The target is the PhnB protein from Actinomycetes.

Target sequence: MGSHLNPYLGFTGDARQAMEFYRDVFGGELELGTVADFGSPDAPNAEAVMHARLDTTDGYTLMAWDVPAGFPHQPGNNVAVYLGGGDELRGHFERLAVGGTVTMPLDKQAWGDEAGSLVDRFGVNWMVNIPAERP

Starting antibody Fv, numbered sequentially along its heavy (H:) and light (L:) chains: VH: EVTLKESGPALVKPTQTLTLTCTFSGFPPSQKTLNFGWIRQPPGKALEWLANISSRDNKDYNPSLKNRLTISKDTSKNQVVLTMTNMDPVDTATYYCARVVFGILTVWGQGTMVTVSS VL: DIQMTQSPSSLSASVGDRVTITCLASEDIDDDLAWYQQKPGKAPKLLIYAADSRSSGVPSRFSGSGSGTDYTLTISSLQPEDFATYYCQQTYDLPLTFGGGTKVEIK

This is the structural model for those sequences.
């Protein structure tokens, strides 16, 4: 019924590995379908992910695919997946950073919240914000 | 080539427990996120979904077969197992296992016929 | 539970005919509908998923259409290998449920 907004992540062959990594970070249920699943087991791209969906324990939904050959795809850093929430996000930040690059350490900021950013090992840009505890 | 093969008894007596095994193969070794299900079809009748199991061991059962079904898997053996208790002649059917993707049954086993009679 | 009502239950047709099979869901299933073909003595085979997407390798004479509660499978020019029983299935909600089937026979 209502509209929703979820990250839909494009990869060039490693969508399964990325989504399994995110499942290990966030928990939840991962389901994915490949070219082989939908009738082309002998295709050169049989293992390519046509669609993947992770419904995380915290209620987030992440989606992904392996971008089809010839589809316009230009990865960039002008968009980040933003996580706002409580203390659990410290653990998520640390785990997402494994094999990646922390671009802003998760620390208290001038406005009072803890915030940080990173690019993970699959090239996805993340930002985390943990609001200051106030009454 | 991706294949699924059901095995189990062809004949079961009323009240006995049926155990069916689905052996799957041909999936890439790196593919760990696989969901499977069981479906049955009585002779000359429509298909009936029985149960699903996810790669993370989440299980869904047809509520009409309340407490008669158990689904499990052994990934070390590439097997999915269905157990159905208190078999009755009306349970006579061909039993299929299948690969499940978002509820879609994308690859089916050949099926195994199970007859329930005294 | 979502009930799937499939019609007709059987039909007779000649090679080259256009065949239409309908599937009615008891509630809106948001295009989460699959079609299967089953030949005698064989397991079902996926033809269509998500109401209108052909599984790879399925001939273009097979098409799916519809929305909401009303769905249709069309075979534009029936071939000898198409004589089979066809089932619809909703993938929207548990329990997964099937239509009663449509047997397509040689006239």

Every structure, gain, loss and neutral effect described here is a computational estimate rather than a measurement.

Problem: With the starting Fv as the parent sequence, what does H:Val101Tyr in CDR-H3 do?

Solution: The mutant underperforms by a wide margin in silico. Valine rests against target Asp37 and Phe38, whereas the tyrosine mutant cannot be placed reliably on the target. The aromatic ring is probably too large for the space.

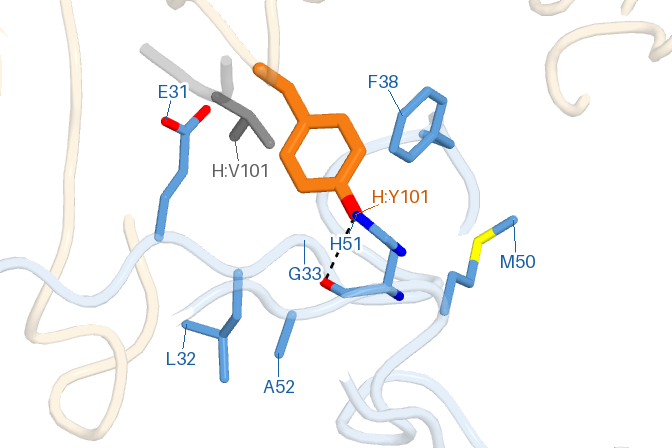
H:Val101Tyr near target Glu31, Phe38 and His51, with the old side chain gray, the new one orange and target residues blue. Each close-up shows one of several predicted models, with close polar atoms joined by dashes; the discussion ignores those that don't recur across predictions.

Problem: How do H:Val101Lys and H:Phe102Asn, both in CDR-H3, fare together?

Solution: The calculation strongly disfavors them. In the parent sequence, H:Val101 meets target Asp37 and Phe38, while H:Phe102 lies against target Glu31, Leu32, His51 and Arg53. No dependable binding mode emerges, plausibly because polar side chains replace a hydrophobic patch.

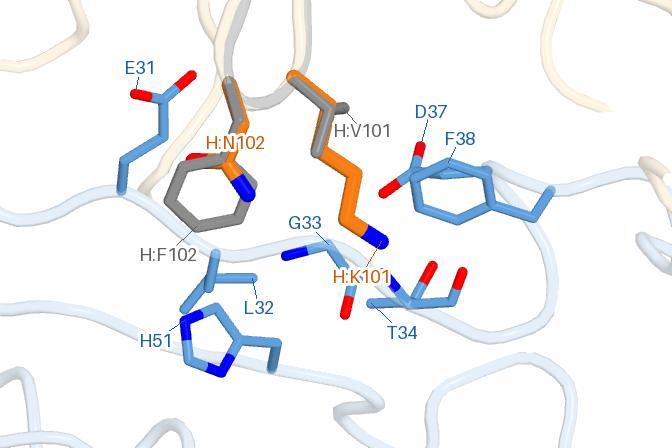
H:Val101Lys and H:Phe102Asn laid onto the parent pose, near target Glu31, Asp37, Phe38 and His51.

Problem: What follows from H:Arg56Lys in CDR-H2?

Solution: Predicted binding is about the same, and the parent sequence stays. Lysine adds contact with target Glu29 but, like arginine, holds a positive charge beside target Arg23, so any repulsion presumably persists.

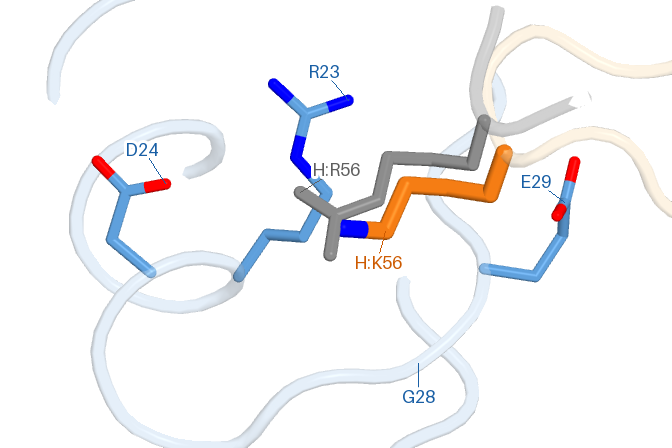
H:Arg56Lys with target Arg23, Asp24 and Glu29.

Problem: How does H:Ser54Tyr, also in CDR-H2, compare?

Solution: The modelled interaction gets much weaker. Serine hydrogen-bonds to target Glu29, while the mutant has no well-defined placement. Tyrosine also has a hydroxyl, but its bulky ring probably carries that group too far out.

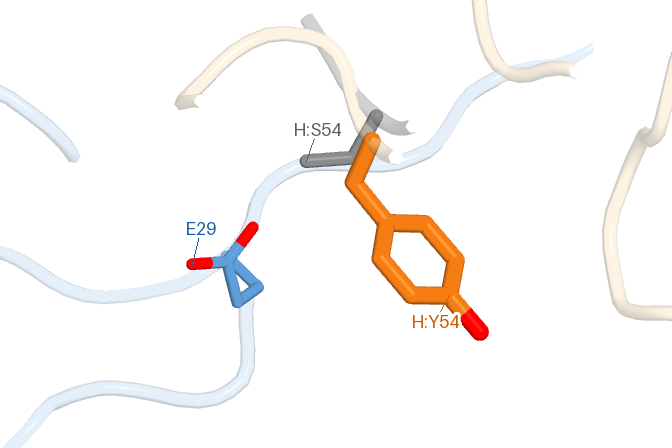
H:Ser54Tyr beside target Glu29.

Problem: What happens when CDR-H3 takes H:Arg99Tyr and H:Thr106Tyr?

Solution: This mutant is predicted to bind far more weakly. H:Arg99 forms a salt bridge with target Asp37 and a hydrogen bond to the backbone of target Leu32, and H:Thr106 touches target Phe38. With the tyrosines, the pose is uncertain. Lost charge pairing or added bulk could be responsible.

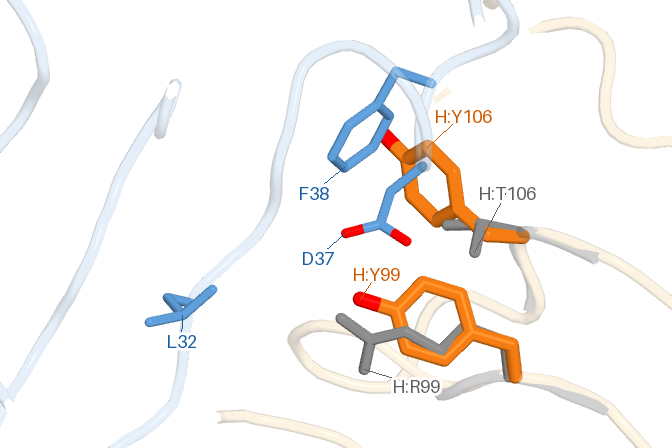
H:Arg99Tyr and H:Thr106Tyr laid onto the parent pose, with target Leu32, Asp37 and Phe38.

Problem: What is the effect of H:Asn35Lys in CDR-H1?

Solution: The mutant outperforms in silico and becomes the parent sequence. Asparagine's hydrogen bond to target Glu31 gives way to a salt bridge. This acidic strand residue appears to prefer a positively charged partner to a neutral amide.

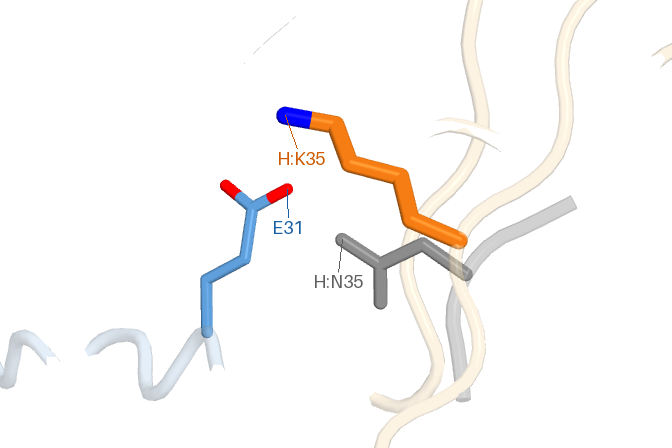
H:Asn35Lys beside target Glu31.

Problem: How does H:Pro28Lys in CDR-H1 fare with H:Phe102Tyr in CDR-H3?

Solution: The pair is heavily disfavored by the calculation. Proline only grazes target Glu47, but phenylalanine fits against the target strands at Glu31, Leu32 and His51 to Arg53. The mutant yields no trustworthy pose. An extra hydroxyl may fit poorly there, or losing proline may loosen CDR-H1.

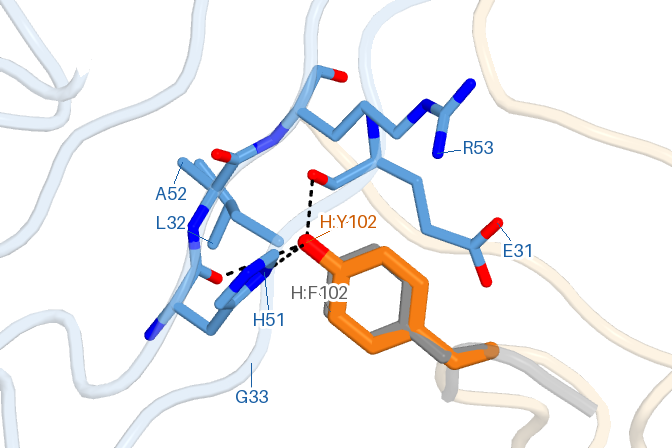
H:Phe102Tyr with target Glu31, Leu32, His51 and Arg53.

Problem: What about H:Asn58His in CDR-H2 with H:Phe102Leu?

Solution: Computed binding is much weaker, and the mutant's position on the target is unresolved. H:Asn58 has only a glancing contact with target Glu29, so suspicion falls on replacing the flat, well-packed ring with leucine, although neither substitution is tested alone.

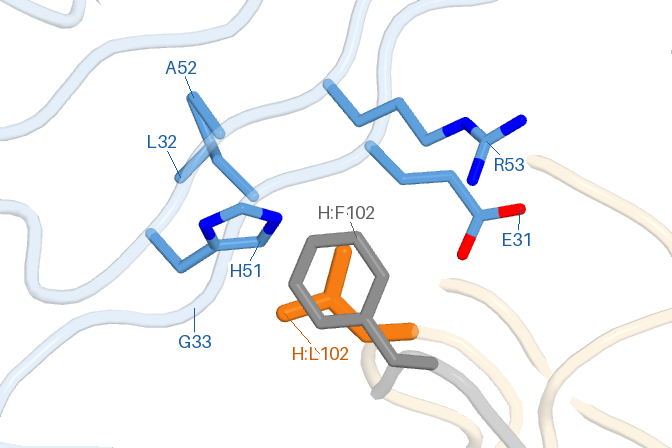
H:Phe102Leu with target Glu31, Leu32, His51 and Arg53.

Problem: What comes of H:Arg56Ser in CDR-H2 plus L:Ser55Leu in CDR-L2?

Solution: The modelled interaction gets stronger, and both substitutions enter the parent sequence. H:Ser56 removes the positive charge beside target Arg23 and hydrogen-bonds to target Glu29. L:Leu55 settles against target Phe38, which serine hardly reaches. Elsewhere, L:Tyr92 gains contact with target Met1. Charge relief and hydrophobic packing may both contribute.

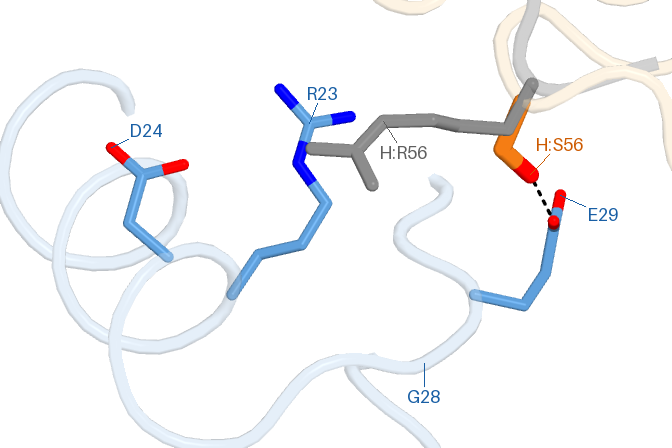
H:Arg56Ser with target Arg23, Asp24 and Glu29.

Problem: How do H:Thr33Val in CDR-H1 and H:Asn58Arg in CDR-H2 perform?

Solution: The mutant is predicted to bind more tightly, and both are carried forward. Valine keeps threonine's contacts with target Leu30 and Leu32 and adds target Glu20 and Glu31. Arginine lies along target Glu29, which asparagine merely brushes. A methyl in place of a hydroxyl may suit the leucines, but the contributions cannot be separated.

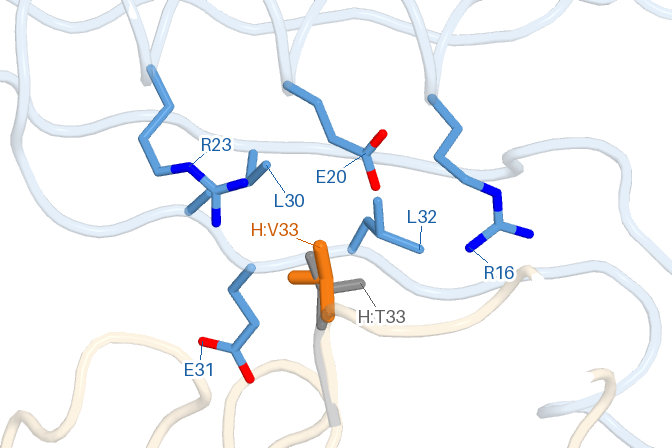
H:Thr33Val among target Glu20, Leu30, Glu31 and Leu32.

Problem: What results from H:Ser54Thr in CDR-H2 with H:Gly103Lys in CDR-H3?

Solution: The combination underperforms in silico. Threonine retains the hydrogen bond to target Glu29 and adds packing there. Glycine skims target Glu31, whereas lysine finds no lasting partner. These contacts do not readily explain the decline; the loop may need glycine's flexibility.

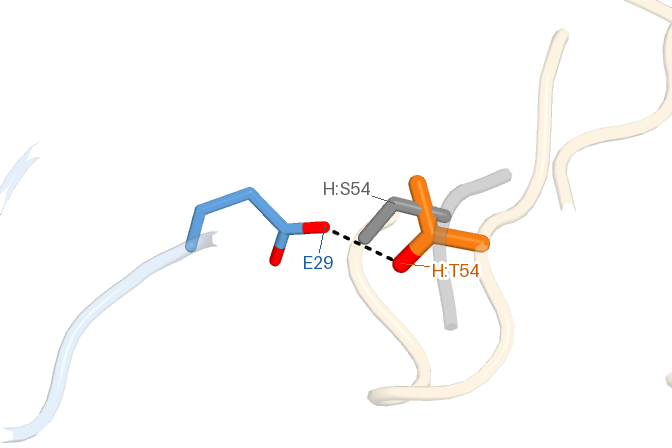
H:Ser54Thr beside target Glu29.

Problem: What if H:Ser30Arg in CDR-H1 accompanies the reversion H:Arg58Asn?

Solution: The calculation shows no clear preference, so the parent sequence is retained. H:Arg30 replaces a hydrogen bond to target Glu47 with a salt bridge and bonds through its backbone to target Arg16, but brings like charges together there. These effects may cancel. Either residue at H:58 contacts target Glu29.

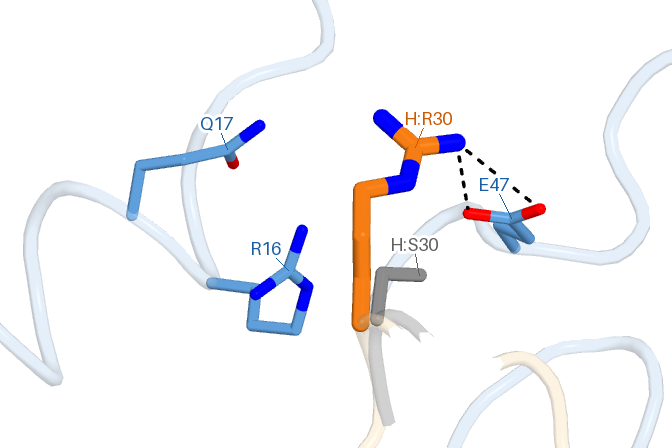
H:Ser30Arg with target Arg16, Gln17 and Glu47.

Problem: How does L:Asp93Ser in CDR-L3 compare?

Solution: Modelled binding is essentially unchanged, and the substitution is not kept. Neither side chain holds a persistent contact with the target, which probably explains why removing the charge matters little.

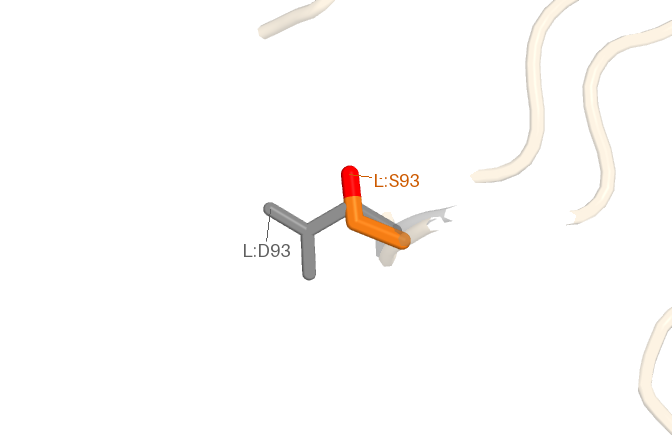
L:Asp93Ser, with no target residue near enough to draw.

Problem: What do H:Ser54Ile in CDR-H2 and H:Val101Thr in CDR-H3 do together?

Solution: Predicted binding weakens sharply. Isoleucine cannot hydrogen-bond to target Glu29, and threonine keeps target Phe38 but loses Asp37. Although H:Lys35 gains a salt bridge to target Glu29, H:Ser56 loses its bond to that residue, H:Pro28 leaves target Glu47 and H:Val33 leaves target Glu31. The disturbance seems to spread across the interface.

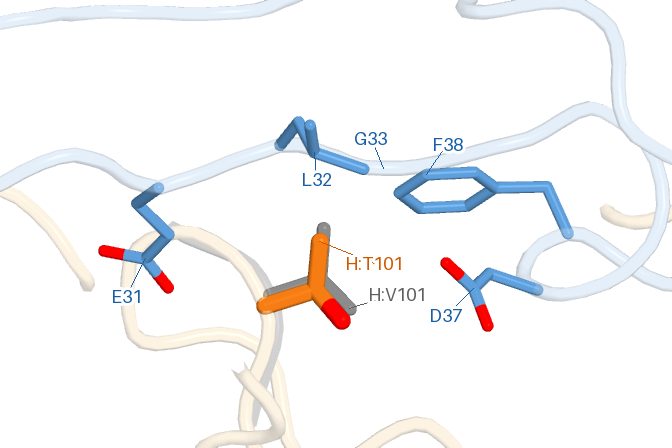
H:Val101Thr with target Leu32, Asp37 and Phe38.

Problem: How do H:Gln31Ile and the reversion H:Lys35Asn fare in CDR-H1?

Solution: They are disfavored by the calculation. Isoleucine leans on target Arg16, where glutamine only brushes target Arg16, Thr34 and Asp37. The salt bridge to target Glu31 returns to a hydrogen bond, the likely cause given the benefit of H:Asn35Lys alone.

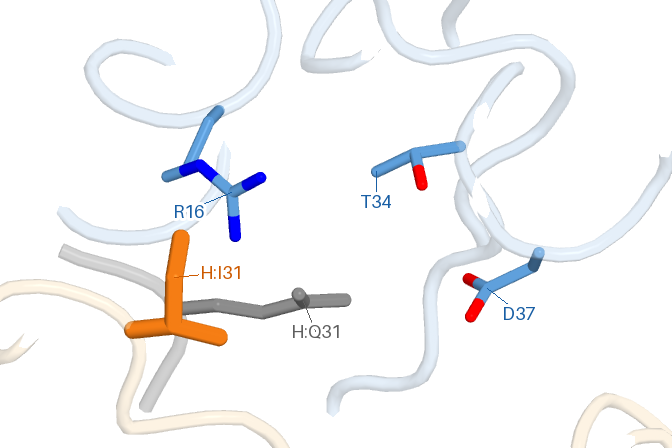
H:Gln31Ile with target Arg16, Thr34 and Asp37.

Problem: What follows from H:Ser54Val in CDR-H2 with the framework substitution L:Tyr49Ile?

Solution: In silico, the mutant underperforms severely. Valine gives up the hydrogen bond to target Glu29. Isoleucine, like tyrosine, contacts target Phe38, but the backbone hydrogen bond between that residue and L:Ser56 disappears. Either loss could matter.

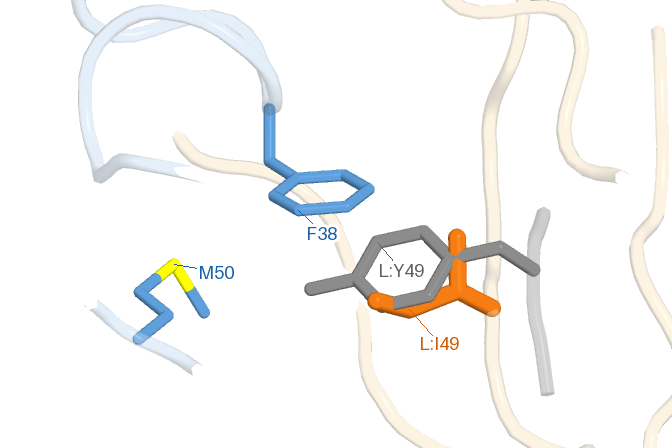
L:Tyr49Ile with target Phe38 and Met50.

Problem: What is the effect of H:Val100Ile in CDR-H3 with L:Ser56Thr in CDR-L2?

Solution: The modelled interaction holds about level, and the parent sequence stands. Both residues at H:100 scarcely reach target Glu31. L:Thr56 loses hydrogen bonds to target Gly39 and Ser40 but gains one to the backbone of target Phe38. It also preserves the backbone-to-backbone bond there, which may explain the tolerance.

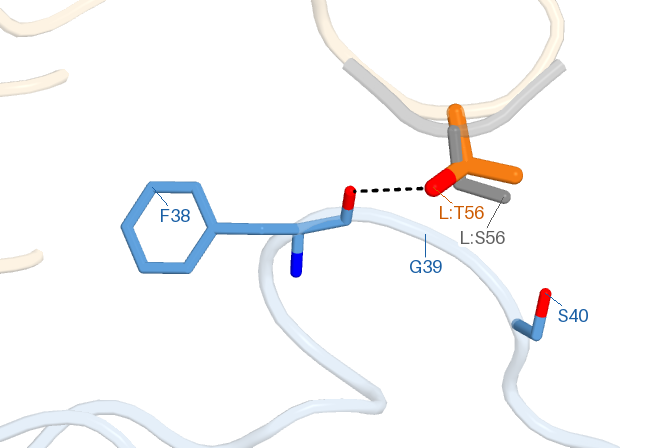
L:Ser56Thr with target Phe38, Gly39 and Ser40.

The best design of the series carries H:Thr33Val, H:Asn35Lys, H:Arg56Ser, H:Asn58Arg and L:Ser55Leu. It far outperforms the starting Fv in silico, and its interface is predicted with moderate confidence.

Final sequence: VH: EVTLKESGPALVKPTQTLTLTCTFSGFPPSQKVLKFGWIRQPPGKALEWLANISSSDRKDYNPSLKNRLTISKDTSKNQVVLTMTNMDPVDTATYYCARVVFGILTVWGQGTMVTVSS VL: DIQMTQSPSSLSASVGDRVTITCLASEDIDDDLAWYQQKPGKAPKLLIYAADSRLSGVPSRFSGSGSGTDYTLTISSLQPEDFATYYCQQTYDLPLTFGGGTKVEIK

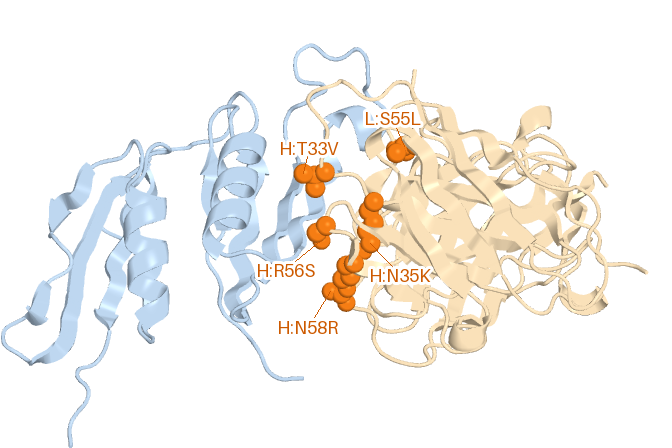
The whole final complex, with the target pale blue, the binder pale orange and side chains that differ from the start as orange spheres.

Against this target, the predictions favor positive or hydrogen-bonding partners for its acidic residues: H:Lys35 for Glu31, H:Arg99 for Asp37, and small serines at H:54 and H:56 for Glu29. They also favor hydrophobic packing, with H:Phe102 and H:Val33 on the target strands, and H:Val101, H:Ile104, L:Tyr49 and L:Leu55 around target Phe38, whose backbone pairs with L:Ser56. Of the retained substitutions, only H:Asn35Lys is tested alone.

The calculations disfavor bulky tyrosine at H:54 or H:101, and every mutant that replaces H:Ser54, H:Arg99, H:Val101 or H:Phe102 underperforms, although most carry a second substitution. They also suggest avoiding a positive charge beside target Arg23.